Redesigning a minibinder against a DUF302 protein

The surface covered by the binder lay across the strands and flanking helices of a DUF302 domain-containing protein from Bacillales. It was largely aromatic and aliphatic, with several charged side chains among the nonpolar ones.

Target sequence: MFDYTVQSDRTVDDVVVRLGEALKEESFGVLWDFDLSETLEKKGQGIDGKYRILEVCNPKAAKEVLSQQLEGGYFLPCKIAVFEKDDHTQIGMPRPTELIRLIDDESLQAVALDVESRLQRAIDQSK

Starting binder, 64 residues: SPYDEAWDLFEDLLKDAGASDEQLKEFRKLKERYRKYAEEIDDRGVFLLALTVFTHFFRQIENQ

Predicted structure:
């Protein structure tokens, strides 16, 4: 499965707050919170419901990725999508271990797995 | 295709945000590079992949 996505009965706004707290416990900060649904609406390509993208960063992990392979920068900071679907909130991310397969560099496997594990725990706590 | 639709949507957003010709060329290069790997990815994953790459370029533009 390319992504890790879970469902929540909470609102998008509530999940985003809880996710920020859970990420902090995993040593990740939220650097950017982008309202994609609002941007698409302005372009006449609107979607139903809220769609937020969070950029999240553990500076030590980011440094490790970039020190081993600069092309890892295309996937940094990590992205978590929080969006409405079928009257529920979805919390999903492209899995770091799947993203590094696109780079074809085995040296990134250990850091990708560690980051993925931390982000999965944070997502699970926010749902 | 869902792959082309997602990448074309995000390319248009990059153009509107003021992406340079060089940035758009690099975005399109990645679109073609990842196409084969994306053949086994469902529509949600395809969208997330394109979104991930989009945010890399979008943040460069907004922060430059």
């Amino acid at each position: 499965m390319f992504d890790y996505t879970v469902q929540s009965d909470r609102t998008v706004d509530d999940v985003v707050v809880r996710l920020g707290e859970a990420l902090k416990e995993e040593s990740f900060g939220v650097l950017w919170d982008f309202d994609l649904s609002e941007t698409l609406e302005k372009k006449g390509q609107g979607i139903d419901g809220k769609y937020r993208i969070l950029e999240v960063c553990n500076p030590k992990a980011a440094k490790e990725v970039l020190s081993q392979q600069l092309e890892g920068g295309y996937f940094l900071p990590c992205k978590i999508a929080v969006f409405e679907k079928d009257d529920h909130t979805q919390i999903g991310m492209p899995r770091p271990t799947e993203l590094i397969r696109l780079i074809d560099d085995e040296s990134l496997q250990a850091v990708a797995l560690d980051v993925e594990s931390r982000l999965q725990r944070a997502i699970d706590q926010s749902k | 295709s869902p792959y082309d639709e997602a990448w074309d949507l995000f390319e248009d957003l990059l153009k509107d945000a003021g992406a340079s010709d060089e940035q758009l060329k690099e975005f399109r290069k990645l679109k073609e590079r990842y196409r084969k790997y994306a053949e086994e990815i469902d529509d949600r994953g395809v969208f997330l992949l394109a979104l991930t790459v989009f945010t890399h370029f979008f943040r460069q533009i907004e922060n430059q």

The binder's third helix lay along the target's strands, while its first and second helices met the flanking helices. All structures and effects described here are a model's predictions, plausible but untested by experiment. Each variant was made from, and compared with, the best design so far, called the template.

The first variant carried K29R, L51I and F58Y. Binder Lys29 had no stable contact, Leu51 touched target Ile53, and Phe58 lay against target Trp32 and Phe34. Scoring predicted better binding, and all three substitutions entered the template. Ile51 added target Tyr51, Tyr58 kept both aromatic partners, and Arg29 grazed target Tyr74. Binder Leu48 also reached target Met93 and Pro94, and binder Phe54 reached target Phe34, so the third helix may have settled more snugly.

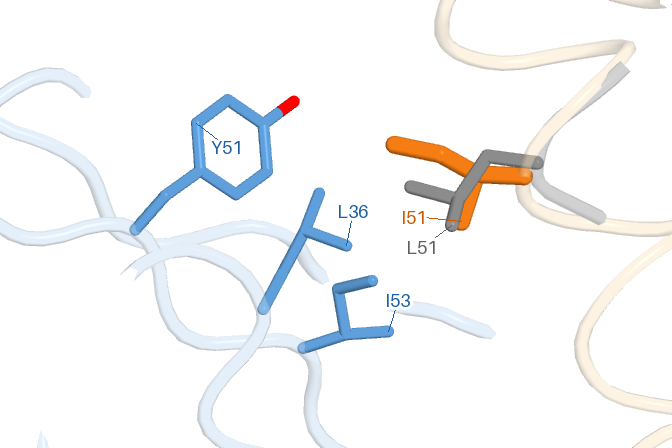
L51I, with the old side chain in gray, the new one in orange, and target Leu36, Tyr51 and Ile53 in blue. The close-ups each come from a single predicted structure, whose polar contacts are dashed; only those that persist from model to model count as bonds in the text.

E26D, R33P and R59K changed three charged residues. Binder Glu26 had hydrogen-bonded to target Tyr74, while Arg33 and Arg59 formed salt bridges with target Glu71 and Glu55, respectively. This variant was predicted to bind far worse. Lys59 kept its bridge, but Asp26 and Pro33 lost their partners, and binder Thr55 parted from target Lys79. Proline lacks a backbone amide hydrogen and may also have disrupted the second helix.

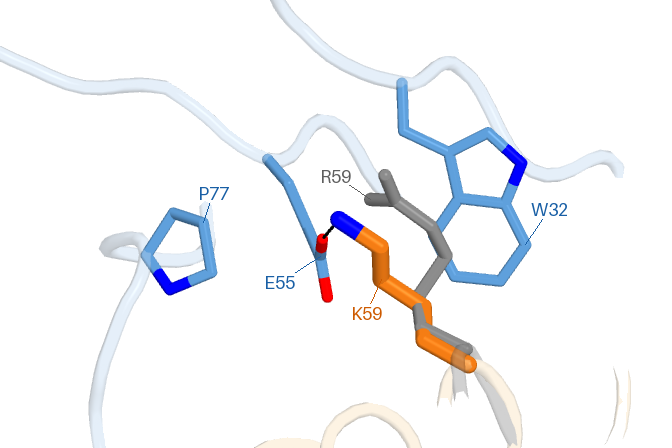
R59K beside target Trp32, Glu55 and Pro77.

I41M, I51W and R59Y came next. In a binder loop, Ile41 had touched target Phe2; Ile51 met target Tyr51 and Ile53, and Arg59 met target Trp32 and Glu55. The substitutions were predicted to impair binding severely. The binder could not be placed reliably, leaving its contacts unknown. Tryptophan may have been too large for the space that isoleucine filled.

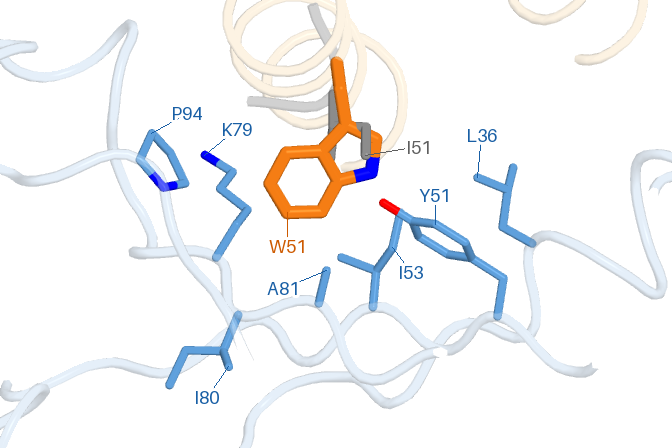
I51W among target residues including Tyr51, Ile53 and Lys79.

R44K and R59M replaced binder arginines that paired with target Asp3 and Glu55, respectively. The model's prediction was impaired binding. Lys44 preserved its salt bridge, whereas Met59 kept only the packing against target Trp32 and Glu55, and binder Thr55 again lost target Lys79. Removing the positive charge opposite target Glu55 seemed the likelier cost.

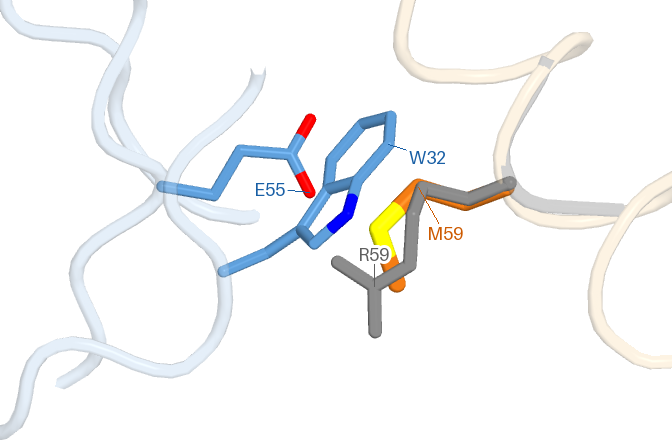
R59M beside target Trp32 and Glu55.

L9I, I41S and E62D altered binder Leu9, which rested on target Leu40, Ile41, on target Phe2, and Glu62, which brushed target Trp32. Scoring predicted much poorer binding. Ile9 and Ser41 only skimmed their partners and Asp62 had none, although binder Arg44 gained packing against target Asp3. Loosening two separate hydrophobic contacts could account for the loss.

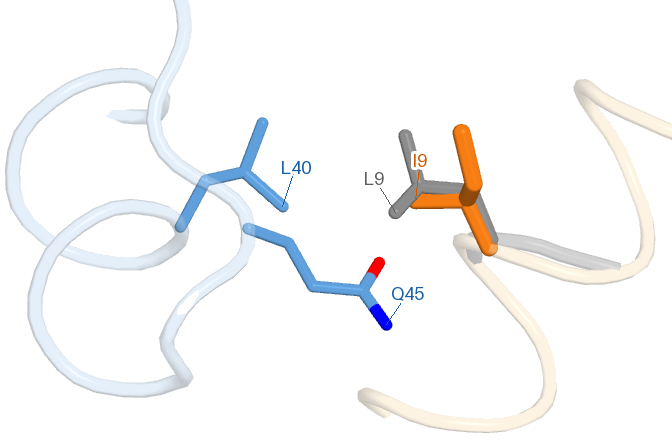
L9I beside target Leu40 and Gln45.

E26T and T55I followed. Binder Glu26 had engaged target Tyr74, and Thr55 hydrogen-bonded to target Glu55 and Lys79. The variant was predicted to bind less well. Both new residues made packing contacts but no hydrogen bonds to the target. Binder Leu48 also lost target Met93 and Pro94, though binder Tyr37 gained target Phe2 and Glu98. Covering two charged groups with isoleucine, which has no hydroxyl to offer them, was plausibly costly.

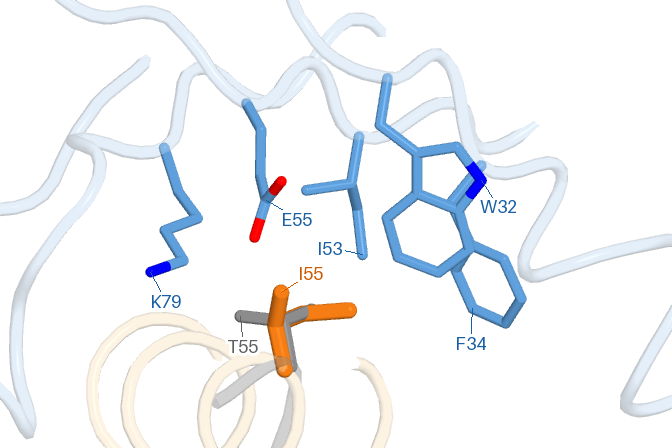
T55I among target Trp32, Phe34, Ile53, Glu55 and Lys79.

Y34T, H56N and R59F were combined next. Binder Tyr34 had lain against target Phe75 and Leu102, His56 bonded to the backbone of target Gly73, and Arg59 paired with target Glu55. Together they were predicted to weaken binding greatly. Asn56 found new hydrogen bonds to target Lys79 and nearby backbone, but Thr34 lost target Phe75 and Phe59 could form no salt bridge. The new bonds apparently did not repay the lost packing and charge pairing.

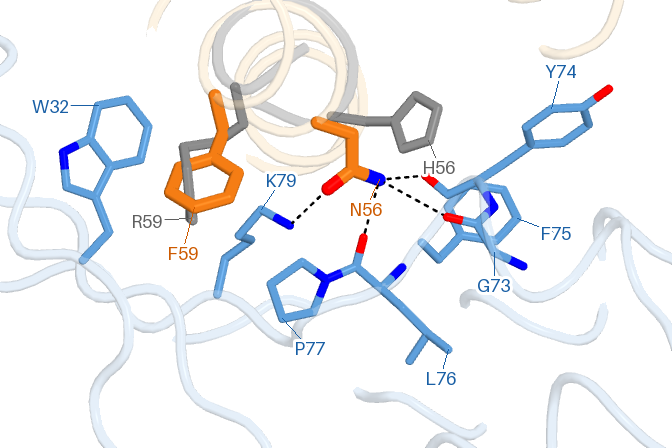
H56N and R59F with target residues including Trp32, Gly73, Tyr74 and Lys79.

G45Y, L48W and I51W put large rings on the third helix. Binder Gly45 had grazed target Phe2 and Asp3, Leu48 touched target Asp3, Met93 and Pro94, and Ile51 touched target Tyr51 and Ile53. The computed outcome was severely impaired binding. No dependable arrangement of the complex emerged. Crowding was a reasonable guess, particularly as both variants containing Trp51 behaved this way.

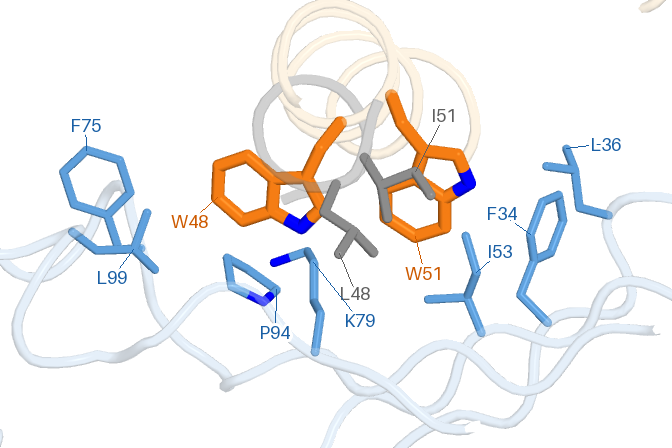
L48W and I51W with target residues including Ile53, Phe75 and Pro94.

R33K, Y37A and G45S changed binder Arg33, paired with target Glu71, Tyr37, against target Leu102, and Gly45, near target Phe2 and Asp3. Scoring predicted poorer binding. Lys33 retained the salt bridge, and Ser45 touched target Phe2 and hydrogen-bonded to target Asp3, while Ala37 scarcely reached target Leu102. With gains as well as losses, the contacts did not clearly explain the result.

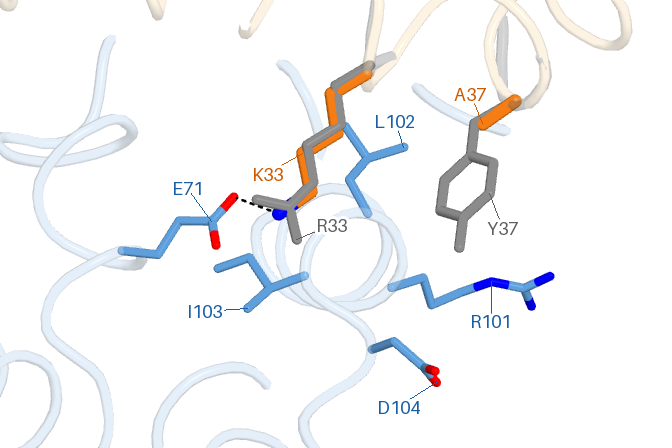
R33K and Y37A with target residues including Glu71, Arg101 and Leu102.

E26W and L30V replaced two binder residues that lay against target Tyr74, with Glu26 also supplying a hydrogen bond. This variant was predicted to bind more weakly. Val30 still touched the ring, but Trp26 made no lasting contact. All three replacements of Glu26 had removed that bond in variants predicted to be weaker, hinting that it mattered, although none was tested alone.

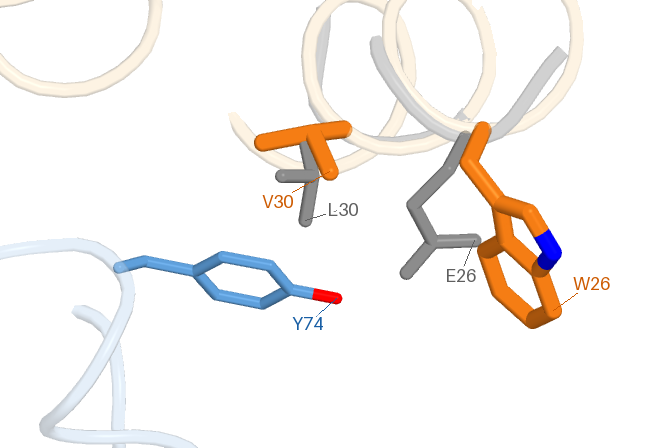
L30V and E26W beside target Tyr74.

R33M and F54I altered binder Arg33, the partner of target Glu71, and Phe54, which leaned on target Phe34. The pair severely impaired the modelled binding. The binder's position was too uncertain to read contacts from. Losing a charge and an aromatic ring may both have contributed.

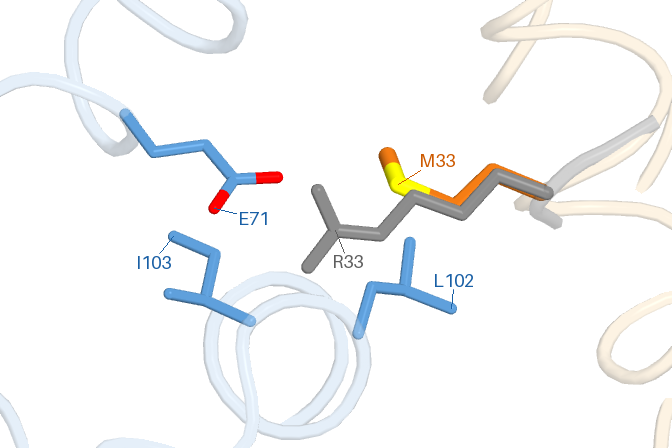
R33M, with the variant laid onto the template's pose, near target Glu71, Leu102 and Ile103.

L48Y and E62L changed binder Leu48, seated on target Asp3, Met93 and Pro94, and Glu62, at the edge of target Trp32. The model's prediction was improved binding, and this variant became the template. Tyr48 kept the old partners, added target Ala81, Phe83 and Gly92, and hydrogen-bonded to target Thr5. Leu62 settled against target Trp32, and binder Arg59 reached target Leu31. Either substitution could have helped: tyrosine seemed to fill a nonpolar site while satisfying its hydroxyl, and leucine offered the target's tryptophan a hydrophobic neighbour.

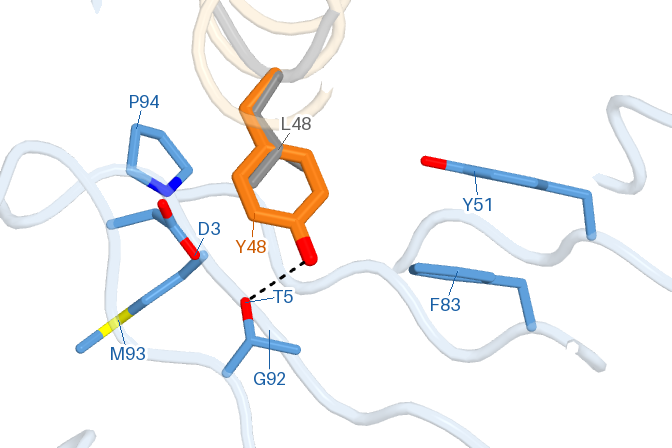
L48Y among target residues including Asp3, Thr5, Phe83 and Pro94.

L49M and T52E followed. Binder Leu49 had touched target Phe2 and Leu102, and Thr52 touched target Phe75 and Lys79. Scoring predicted poorer binding. Met49 kept its partners, and Glu52 gained a salt bridge to target Lys79 while lying among target Phe75, Pro94 and Leu99. A few packing contacts elsewhere disappeared. Stripping water from a carboxylate in such nonpolar surroundings may have cost more than the bridge returned.

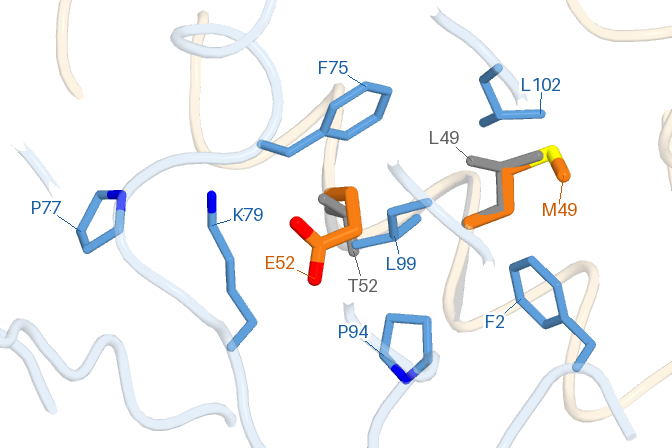
T52E and L49M with target residues including Phe2, Phe75, Lys79 and Leu99.

K25R and I41L changed binder Lys25, which had no regular partner, and Ile41, against target Phe2. The variant was predicted to bind about equally, and the template was kept. Arg25 stayed free and Leu41 still met target Phe2, suggesting that either aliphatic side chain could serve there. Binder Tyr48 lost target Ala81 and binder Leu49 lost target Leu102, with no evident net cost.

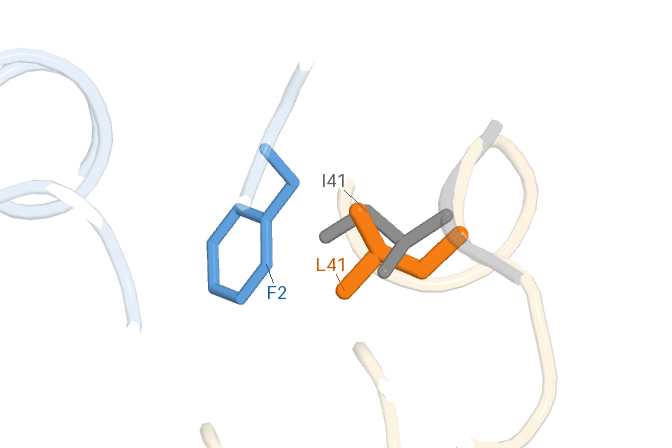
I41L beside target Phe2.

R33K, Y34F and I41L came together. Binder Arg33 had paired with target Glu71, Tyr34 touched target Phe75 and Leu102, and Ile41 touched target Phe2. The substitutions left predicted binding about the same and were not adopted. Each replacement preserved those contacts, and binder Arg29 gained a salt bridge to target Glu71. The hydroxyl of binder Tyr34 therefore appeared dispensable.

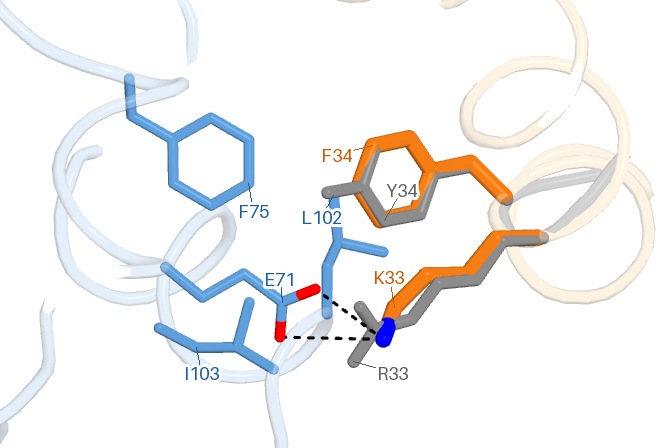
Y34F and R33K with target Glu71, Phe75, Leu102 and Ile103.

Y34F, T52V and I61A altered binder Tyr34, against target Phe75 and Leu102, Thr52, against target Phe75 and Lys79, and Ile61, which had no stable contact. The computed outcome was improved binding, and the template took all three. Binder Phe34 kept its partners, Ala61 remained unengaged, and Val52 added target Pro94, while contacts with target Ile53 and Leu31 thinned elsewhere. Valine resembles threonine with a methyl in place of the hydroxyl, so it plausibly suited the nonpolar site where glutamate had been tried, though its effect was not isolated.

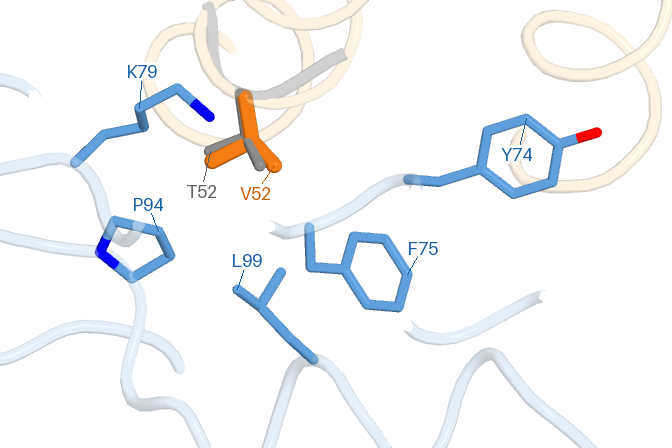
T52V among target Tyr74, Phe75, Lys79, Pro94 and Leu99.

Y37A, I41L and G45S changed binder Tyr37, on target Leu102, and Ile41 and Gly45, both by target Phe2. Scoring predicted roughly unchanged binding, so the template stayed. Ala37 only brushed target Leu102, Leu41 and Ser45 both met target Phe2, and binder Thr55 regained target Ile53. Small gains may have balanced the lost ring. Y37A and G45S had received a poorer prediction alongside R33K on an earlier template, so their effect might depend on context.

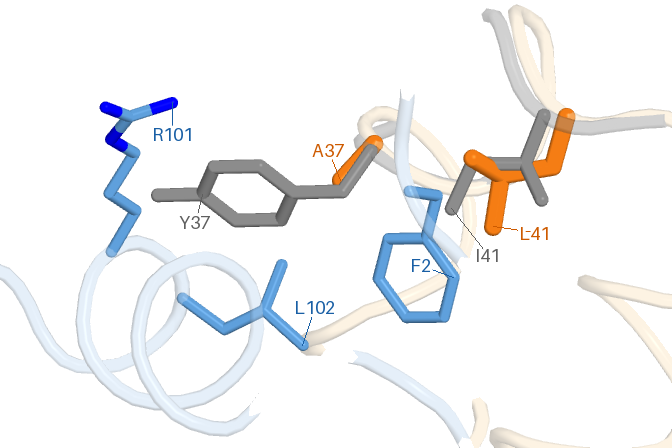
Y37A and I41L with target Phe2, Arg101 and Leu102.

The best design overall carried K29R, Y34F, L48Y, L51I, T52V, F58Y, I61A and E62L, and was predicted to bind far better than the start, with a confidently modelled interface.

Final binder: SPYDEAWDLFEDLLKDAGASDEQLKEFRRLKERFRKYAEEIDDRGVFYLAIVVFTHFYRQALNQ

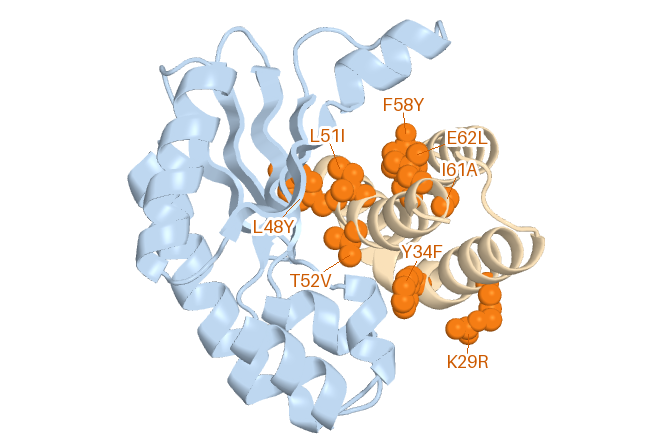
The final complex, with the target in pale blue, the binder in pale orange, and side chains that differ from the start as orange spheres.

Because substitutions always came in groups, preferences at single positions remained inferences. The predictions favored a closely fitted third helix: tyrosine at binder position 48 reaching target Thr5, Phe83 and Pro94, compact nonpolar residues at 51 and 52, aromatic rings at 54 and 58 against target Phe34, and leucine at 62 against target Trp32. Within that packing they favored keeping binder Thr55, bonded to target Glu55 and Lys79, binder His56, bonded to the target's backbone, and binder Arg59, paired with target Glu55.

Beyond that helix, they favored glutamate at binder position 26 for target Tyr74, a positive charge at 33 for target Glu71, an aromatic ring at 34 for target Phe75, and aliphatic residues such as Leu9 and Ile41 or Leu41 for target Leu40 and Phe2. They argued against proline in the second helix, tryptophan at binder position 51, a negative charge at 52, and trading the polar contacts at 55 and 59 for hydrophobic bulk.